# Fitting a nanobody to ribosomal protein uL30

A lysine at the end of a β-strand marks this site, offering both a positive charge and a long hydrocarbon stem. It belongs to the target, large ribosomal subunit protein uL30 from Alphaproteobacteria. Every structure and binding verdict here comes from computation, not experiment.

Target sequence: MAEKKSKKQDGATGTVTVEQVRSANRKPKVQRETLIGLGLNKMHRRRTLKDTPQVRGMIAKIPHLVRVVDES

Starting nanobody: QGQLVESGGGLVQPGGSLRLSCADAGSTFGRHYMGWYRQAPGKERELVARITSNGSTNYADFVKGRFTISRDNAKSTLYLQMNSLKPEDTAMYYCAKLVEEGYILRPSYWGQGTRVTVSA

The predicted pose of the binder on its target:
């Protein structure tokens, strides 16, 4: 029998929209990968994501490269 | 494919109201975040409103409380109640499913749109 942890939240979460405000050039690999994980690959690009702790953690890792422009 | 069909558009006077509907013939309506978007002539398609699978909403700034997005999961239908309409609301209105791609919510499975014209 497979043991499964229940999902803590089956319901929806809010959304957060982020914008890349600095170039990823010459940044450490982890910061570039964090940008890529947020779907950001170009100055001024905006992406809307689920507002989850994982996404917020990614934003918090690179506060000098992105800004939050909208959230629900 | 993805079978979203918008309806309810039309010609109205400034200050008037319309209710748009978006019917989803697919089987997964209740699992998706959904959105209304619009495209005016010569402009890019822009977000109007988003709604999560459990009903939490988010609106573009230009809405300013005039529109209300809602959903009826039992009927697989998305709605946009538009009040206090202005000429600048004239556009084709589209619904979309928001599909997860990694962490991103990307509007997909666009309907063909319903036209809203606001003029005296």
């Amino acid at each position: 029998m497979a043991e499964k942890k229940s999902k803590k939240q089956d319901g929806a979460t809010g959304t957060v929209t982020v914008e890349q405000v600095r170039s990823a050039n010459r940044k450490p690999k982890v910061q570039r990968e964090t940008l890529i994980g947020l779907g950001l690959n170009k100055m001024h690009r905006r992406r809307t994501l689920k507002d989850t702790p994982q996404v917020r953690g990614m934003i918090a890792k690179i506060p000098h490269l992105v800004r939050v422009v909208d959230e629900s | 494919q993805g079978q979203l069909v918008e309806s309810g558009g039309g010609l109205v006077q400034p200050g008037g109201s319309l209710r748009l509907s978006c019917a989803d013939a697919g089987s997964t309506f209740g699992r998706h975040y959904m959105g209304w978007y619009r495209q005016a002539p010569g402009k890019e398609r822009e977000l109007v409103a988003r709604i999560t699978s459990n009903g939490s909403t988010n609106y573009a700034d230009f809405v300013k409380g005039r529109f209300t997005i809602s959903r009826d999961n039992a009927k697989s239908t998305l709605y946009l109640q538009m009040n206090s309409l202005k000429p600048e609301d004239t556009a084709m209105y589209y619904c979309a499913k928001l599909v997860e791609e990694g962490y991103i919510l990307r509007p997909s499975y666009w309907g063909q749109g319903t036209r809203v014209t606001v003029s005296a």

That lysine is target Lys50. The binder approaches the site with three loops, CDR1, CDR2 and CDR3, and numbering is sequential along each chain, with no antibody scheme. Each design is compared with the working design, the best so far.

## The N-terminal loop and nearby strands

What happens with Y33G/N54S, in CDR1 and CDR2? The design is a far poorer predicted binder and is set aside. Binder Tyr33 rests against target Thr13, Thr15 and Lys50 and hydrogen-bonds to the Thr13 backbone, while binder Asn54 touches target Ala12. The variant cannot be placed reliably. Losing the aromatic ring is a plausible cause, though neither change is tested alone.

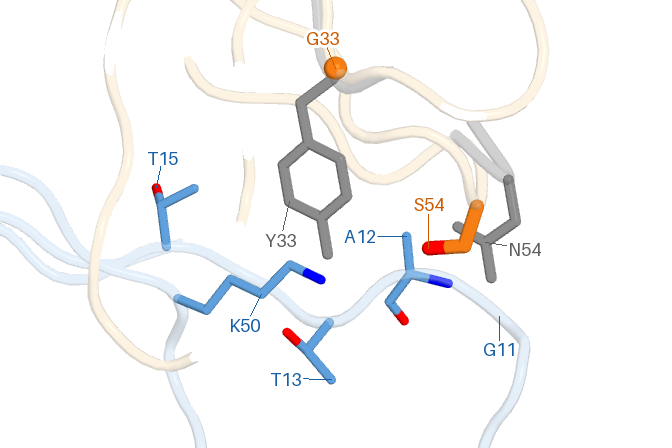
Y33G/N54S laid onto the earlier pose near target Ala12, Thr13, Thr15 and Lys50, with old side chains gray, new ones orange and target residues blue. The close-ups each come from a single predicted structure, whose polar contacts are dashed; the discussion ignores those that don't recur across predictions.

How does S56R/R106I fare? It is predicted to improve binding and becomes the working design. In CDR2, Arg56 reaches target Gly14, where serine has no lasting contact. In CDR3, Ile106 finds no steady partner but removes a positive charge beside target Arg47. Either the added reach or the reduced repulsion could help.

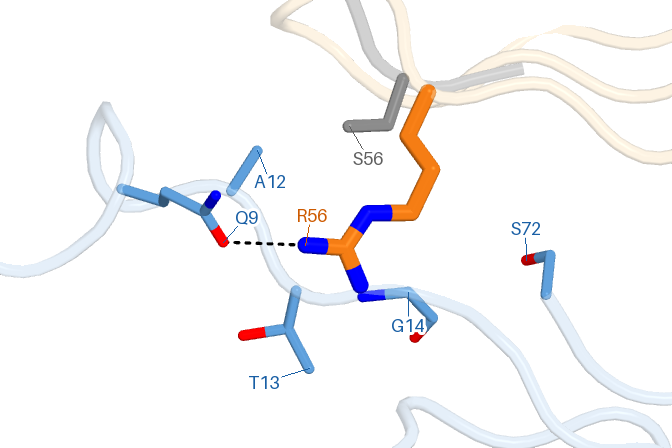
S56R beside target Ala12, Thr13 and Gly14.

What about R56N/I106R, at the same positions? The calculation disfavors it, so Arg56 and Ile106 stay. Binder Asn56 gives up target Gly14 and only grazes Lys7, while binder Arg106 again faces target Arg47. Binder Tyr103 also loses its backbone hydrogen bond to target Lys50.

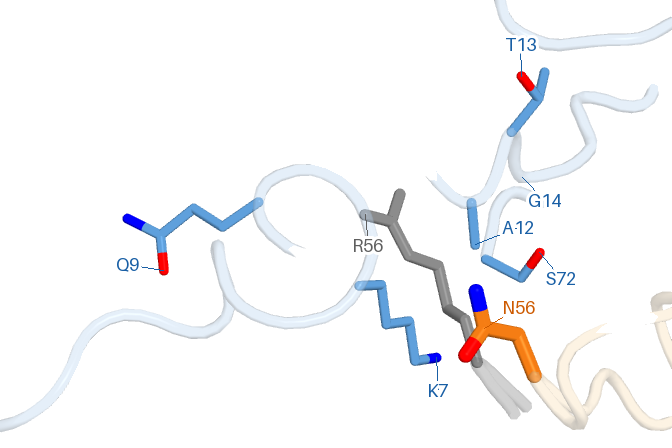
R56N near target Lys7, Thr13 and Gly14.

Does N54R make a difference? Predicted binding is essentially unchanged, and Asn54 stays. The arginine keeps the contact with target Ala12 and adds Asp10, but forms no salt bridge with that acid. An extra contact need not bring a benefit.

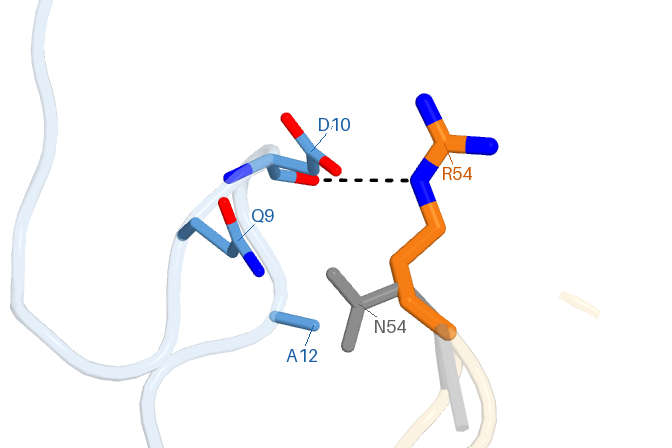
N54R with target Gln9, Asp10 and Ala12.

What does T57H do, further along CDR2? This design is predicted to bind more tightly and is carried forward. Threonine only brushes target Ser72, and histidine only brushes Thr13, so the gain may be indirect. Target Glu71 now meets binder Leu47 and forms a salt bridge with binder Arg50. Target Thr13 exchanges binder Tyr33 for Arg56 as a partner.

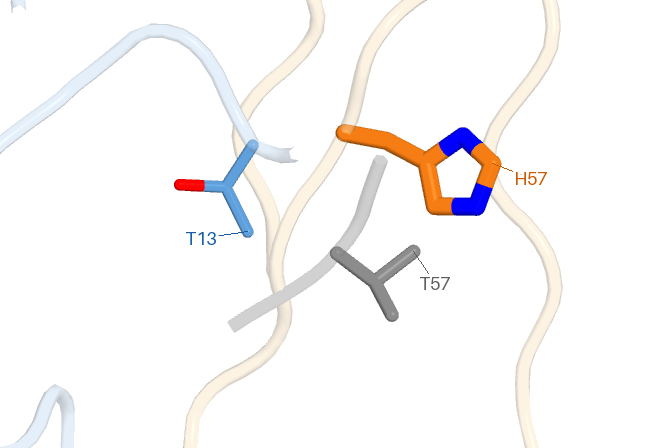
T57H next to target Thr13.

## CDR3 around target Lys50

How does the isomer swap L105I turn out? It is predicted to impair binding, so leucine stays. Binder Leu105 lies against target Thr15, Thr48, Leu49 and Lys50. Isoleucine retains the backbone hydrogen bond to Thr48 but loses the packing against both threonines. Branching closer to the backbone seems to fit these strands less well.

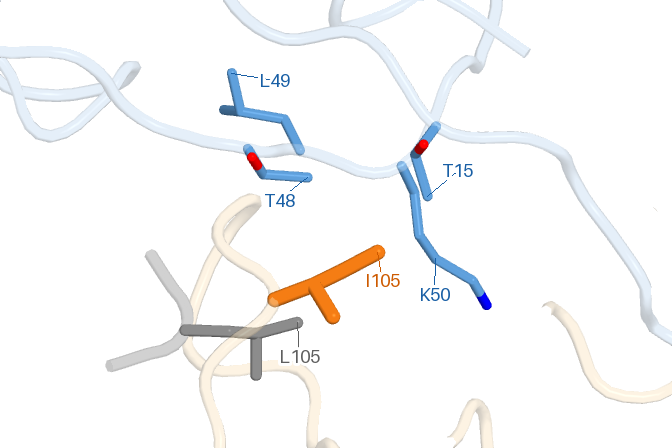
L105I among target Thr15, Thr48, Leu49 and Lys50.

What follows when E100D shortens an acidic side chain? The design is a poorer predicted binder and is dropped. Both acids lie against target Lys50 and form a salt bridge with it, but with aspartate the binder shifts. It gains hydrogen bonds to target Thr13 and Thr17, while its Leu47 and Arg50 let go of target Glu71. Glutamate's extra length may let the binder satisfy both salt bridges at once.

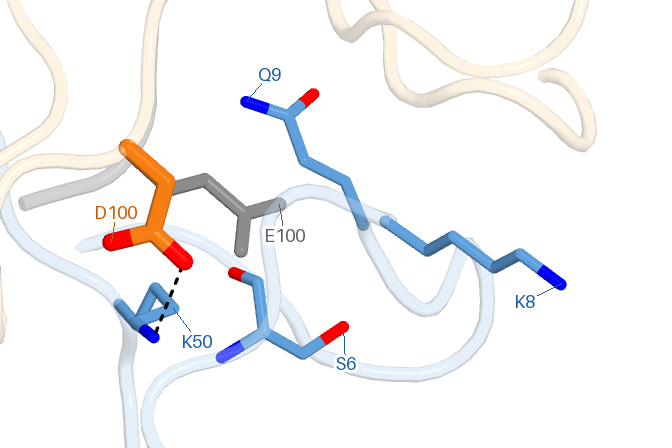
E100D near target Gln9 and Lys50, with the old binder laid onto the new pose.

Where does V99G/Y103F lead? It is much less likely to bind, by the model, and is not kept. Binder Tyr103 covers target Leu49 and the helix residues Gln54, Val55 and Met58, while binder Val99 has no steady contact. No dependable pose emerges for the variant. Glycine may loosen CDR3, or the tyrosine hydroxyl may matter.

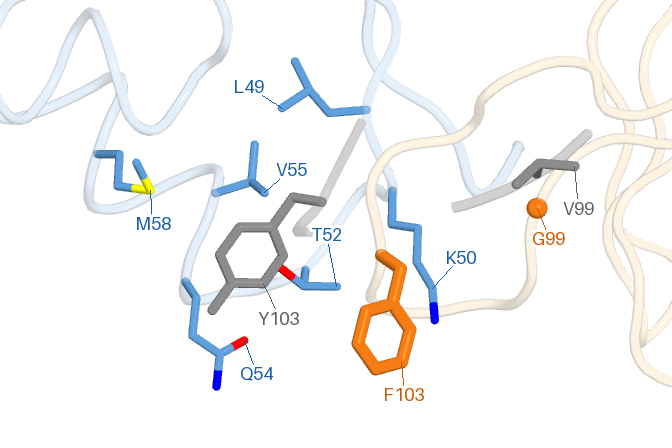
V99G/Y103F laid onto the earlier pose by target Leu49, Gln54, Val55 and Met58.

## The strand face at target Thr48

What is the effect of R50H/I106R? The calculation favors it, and it becomes the working design. Binder His50 still touches target Thr48 but lacks arginine's hydrogen bond to it and the salt bridge to target Glu71. The binder shifts, bringing its Tyr33 against target Gly11 and Thr13. Since binder Arg106 restores the like charge near target Arg47, the compact histidine is the likelier contributor, though it is not tested alone.

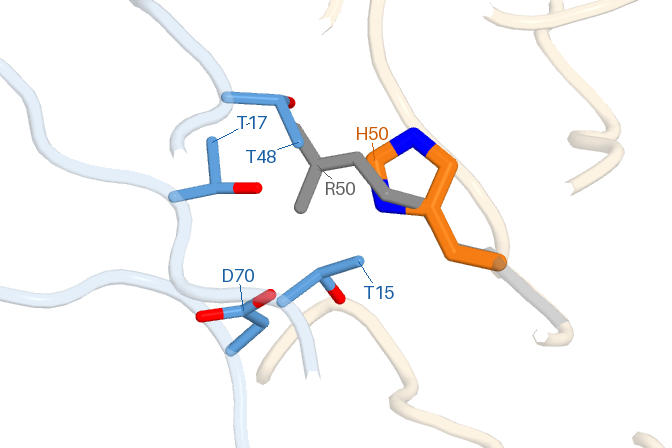
R50H near target Thr15, Thr17, Thr48 and Asp70, with the old binder laid onto the new pose.

How does R56N/L105I compare? It is predicted to bind far more weakly and is discarded. Binder Arg56 hydrogen-bonds to the target Ala12 backbone, and binder Leu105 spans the strands. With both replaced, the model finds no convincing placement, perhaps because two separate footholds are disturbed together.

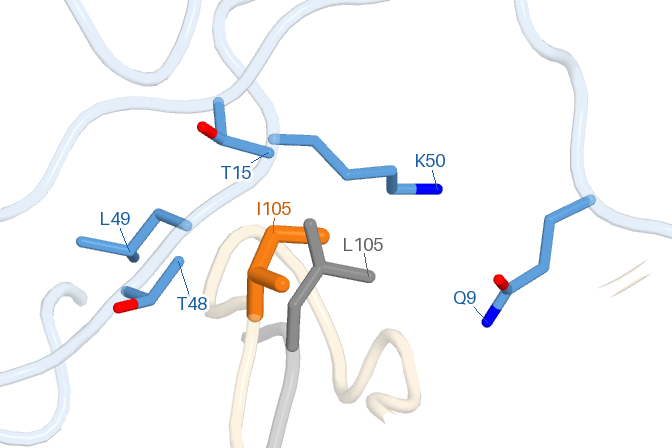
L105I laid onto the earlier pose at target Thr15, Thr48, Leu49 and Lys50.

## CDR1, CDR2 and the target's N-terminal loop

What comes of H32D in CDR1? It is strongly disfavored by the calculation, and His32 stays. Histidine only skims target Ser6 and Gln9, and aspartate only Gln9. Nearby, binder Ser53 replaces Asn54 against target Gly11, and binder Leu47 leaves target Thr17. These contacts do not readily explain so large an effect.

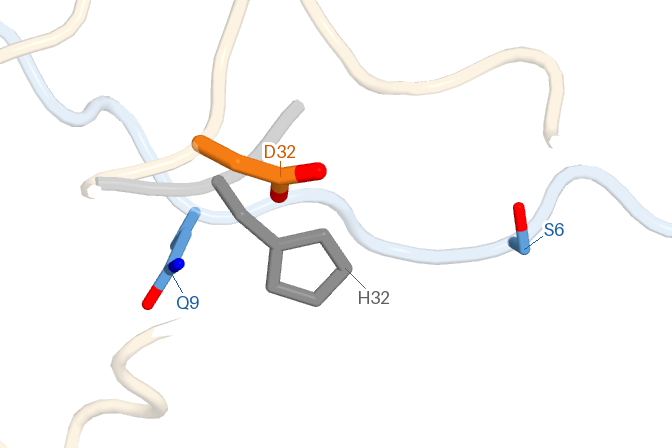
H32D beside target Ser6 and Gln9.

And H50R/T52S in CDR2? This is a much poorer predicted binder, so the working design stands. Binder Arg50 regains the salt bridge to target Glu71, while Ser52 loses threonine's faint touches on the target loop. The pose moves, and binder Asn54 loses its hold on target Gly11. The salt bridge apparently cannot offset what is lost.

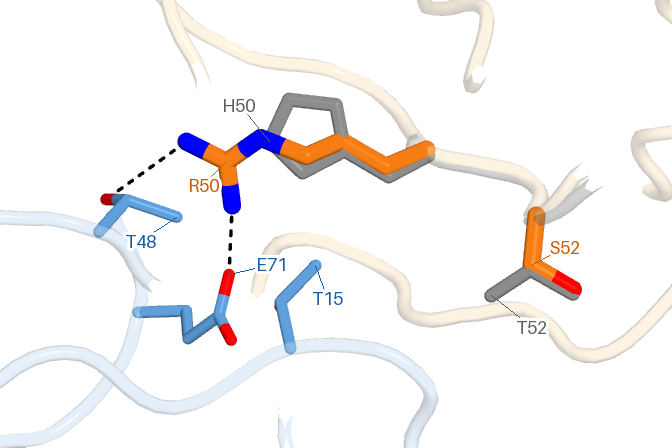
H50R/T52S near target Thr15, Thr48 and Glu71, with the old binder laid onto the new pose.

What does R31T/V99G bring? It is predicted to impair binding severely and is left behind. Binder Arg31 lies along target Lys8 and pairs backbones with Gln9, which binder Val99 just grazes. The variant has no trustworthy pose. Both designs containing V99G end this way, hinting that valine supports the shape of CDR3, but each carries another change.

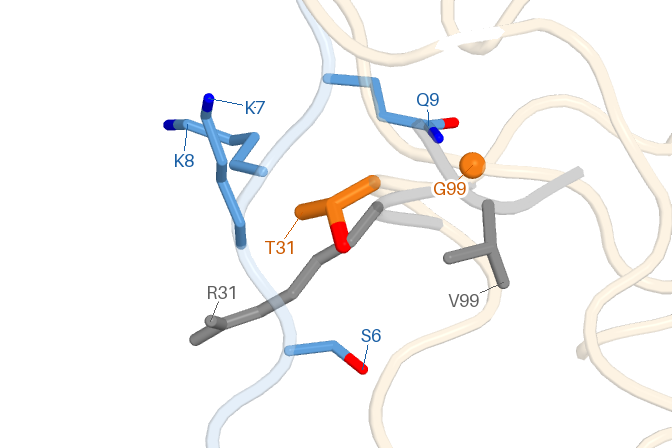
R31T/V99G laid onto the earlier pose along target Ser6 to Gln9.

## Across the strands and their flanks

How does H57K/I104F perform? By the model it is far less likely to bind, and neither change is kept. Binder Ile104 touches target Leu49, and phenylalanine adds Gly39 and Arg47. Binder Lys57 loses histidine's light touch on target Ser72. Elsewhere, contacts with target Thr13, Thr15 and Thr17 are lost as others form, so either change may unsettle the wider fit.

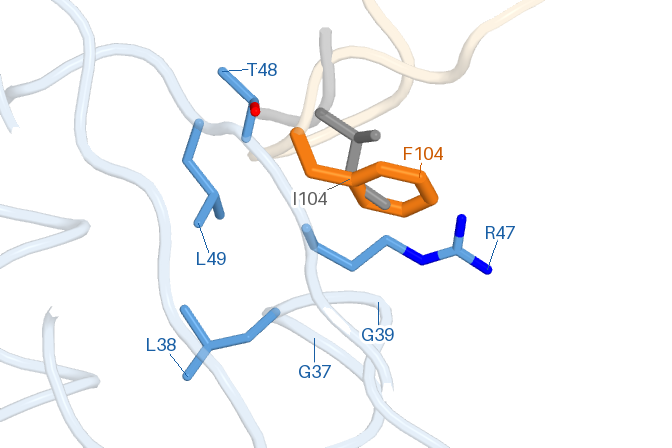
I104F near target Gly39, Arg47 and Leu49.

What results from E100W/Y103Q? Predicted binding is much weaker, and the pair is rejected. Tryptophan cannot reproduce binder Glu100's salt bridge to target Lys50, and glutamine lacks the ring that binder Tyr103 lays on target Val55 and Met58. Either loss could explain why the model cannot settle on a pose.

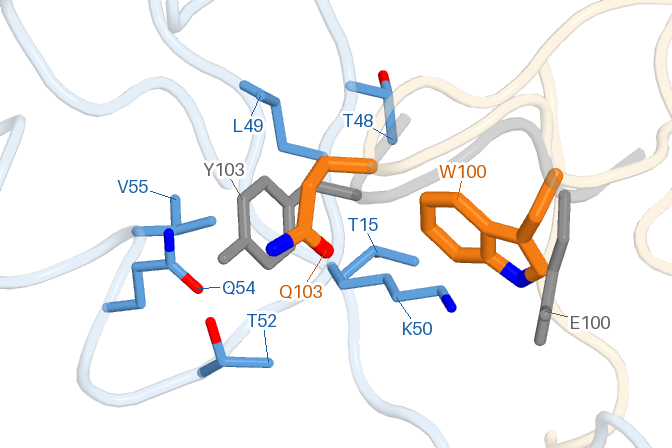
E100W/Y103Q with target Lys50, Gln54 and Val55.

How is R31S/H50R judged? It is disfavored by the calculation and is not adopted. Binder Ser31 loses arginine's contacts with target Lys8 and Gln9. Binder Arg50 recovers its bonds to target Thr48 and Glu71, but the pose shifts and binder Tyr33 leaves target Gly11 and Thr13. Again, arginine at position 50 accompanies a rearrangement along the target loop.

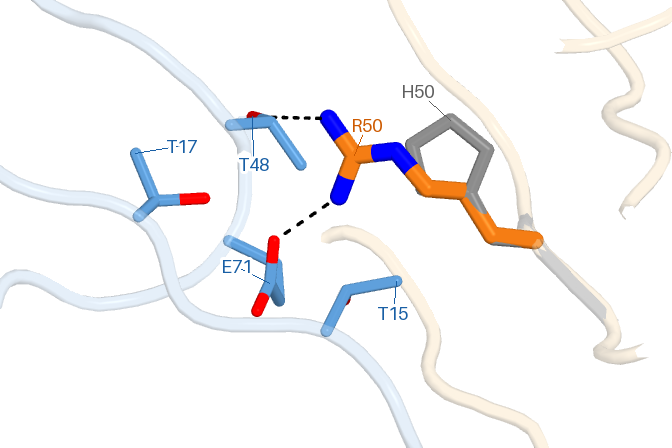
H50R near target Thr48 and Glu71, with the old binder laid onto the new pose.

What happens with R31F/G102E? The design is a far poorer predicted binder, and the working design is retained. Phenylalanine replaces the arginine lying along target Lys8, and glutamate replaces a glycine that brushes target Lys50. An acid there might seem complementary, but glycine may be needed for the CDR3 turn. With no reliable pose, the cause stays open.

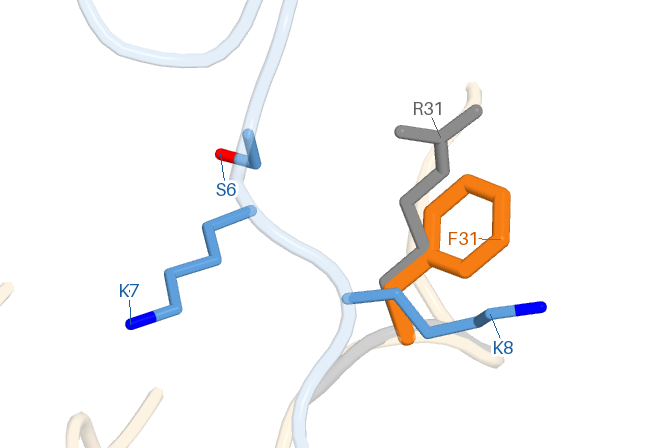
R31F laid onto the earlier pose beside target Ser6, Lys7 and Lys8.

## The whole interface

The best design overall carries R50H/S56R/T57H. It is predicted to bind far more tightly than the start, with moderate confidence in the modelled interface.

Final sequence: QGQLVESGGGLVQPGGSLRLSCADAGSTFGRHYMGWYRQAPGKERELVAHITSNGRHNYADFVKGRFTISRDNAKSTLYLQMNSLKPEDTAMYYCAKLVEEGYILRPSYWGQGTRVTVSA

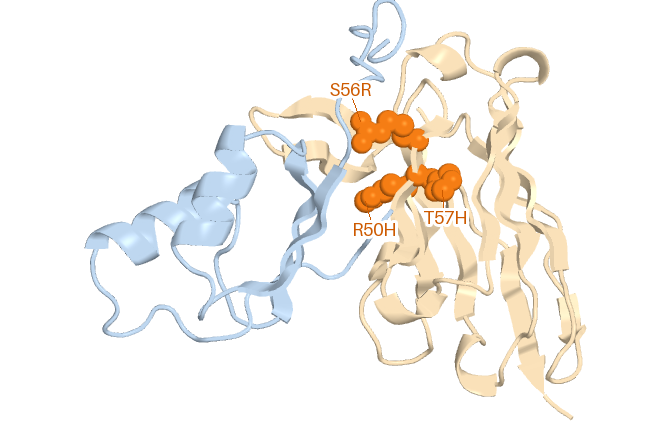
The final complex, with the target pale blue, the binder pale orange and side chains that differ from the start as orange spheres.

The predictions favor a CDR3 fitted around target Lys50, with a full-length glutamate at binder position 100 for the salt bridge and leucine at 105 across the strands. Single changes support both, as they do histidine over threonine at 57. Paired changes suggest keeping binder Tyr103 on the target helix, Tyr33, Arg31 and Arg56 along the target's N-terminal loop, and histidine at 50 against target Thr48.

In the binder, the calculation disfavors aspartate at 32 or 100 and isoleucine at 105. With less certainty, it also argues against glycine at 33 or 99, glutamate at 102 and a bulky ring at 104.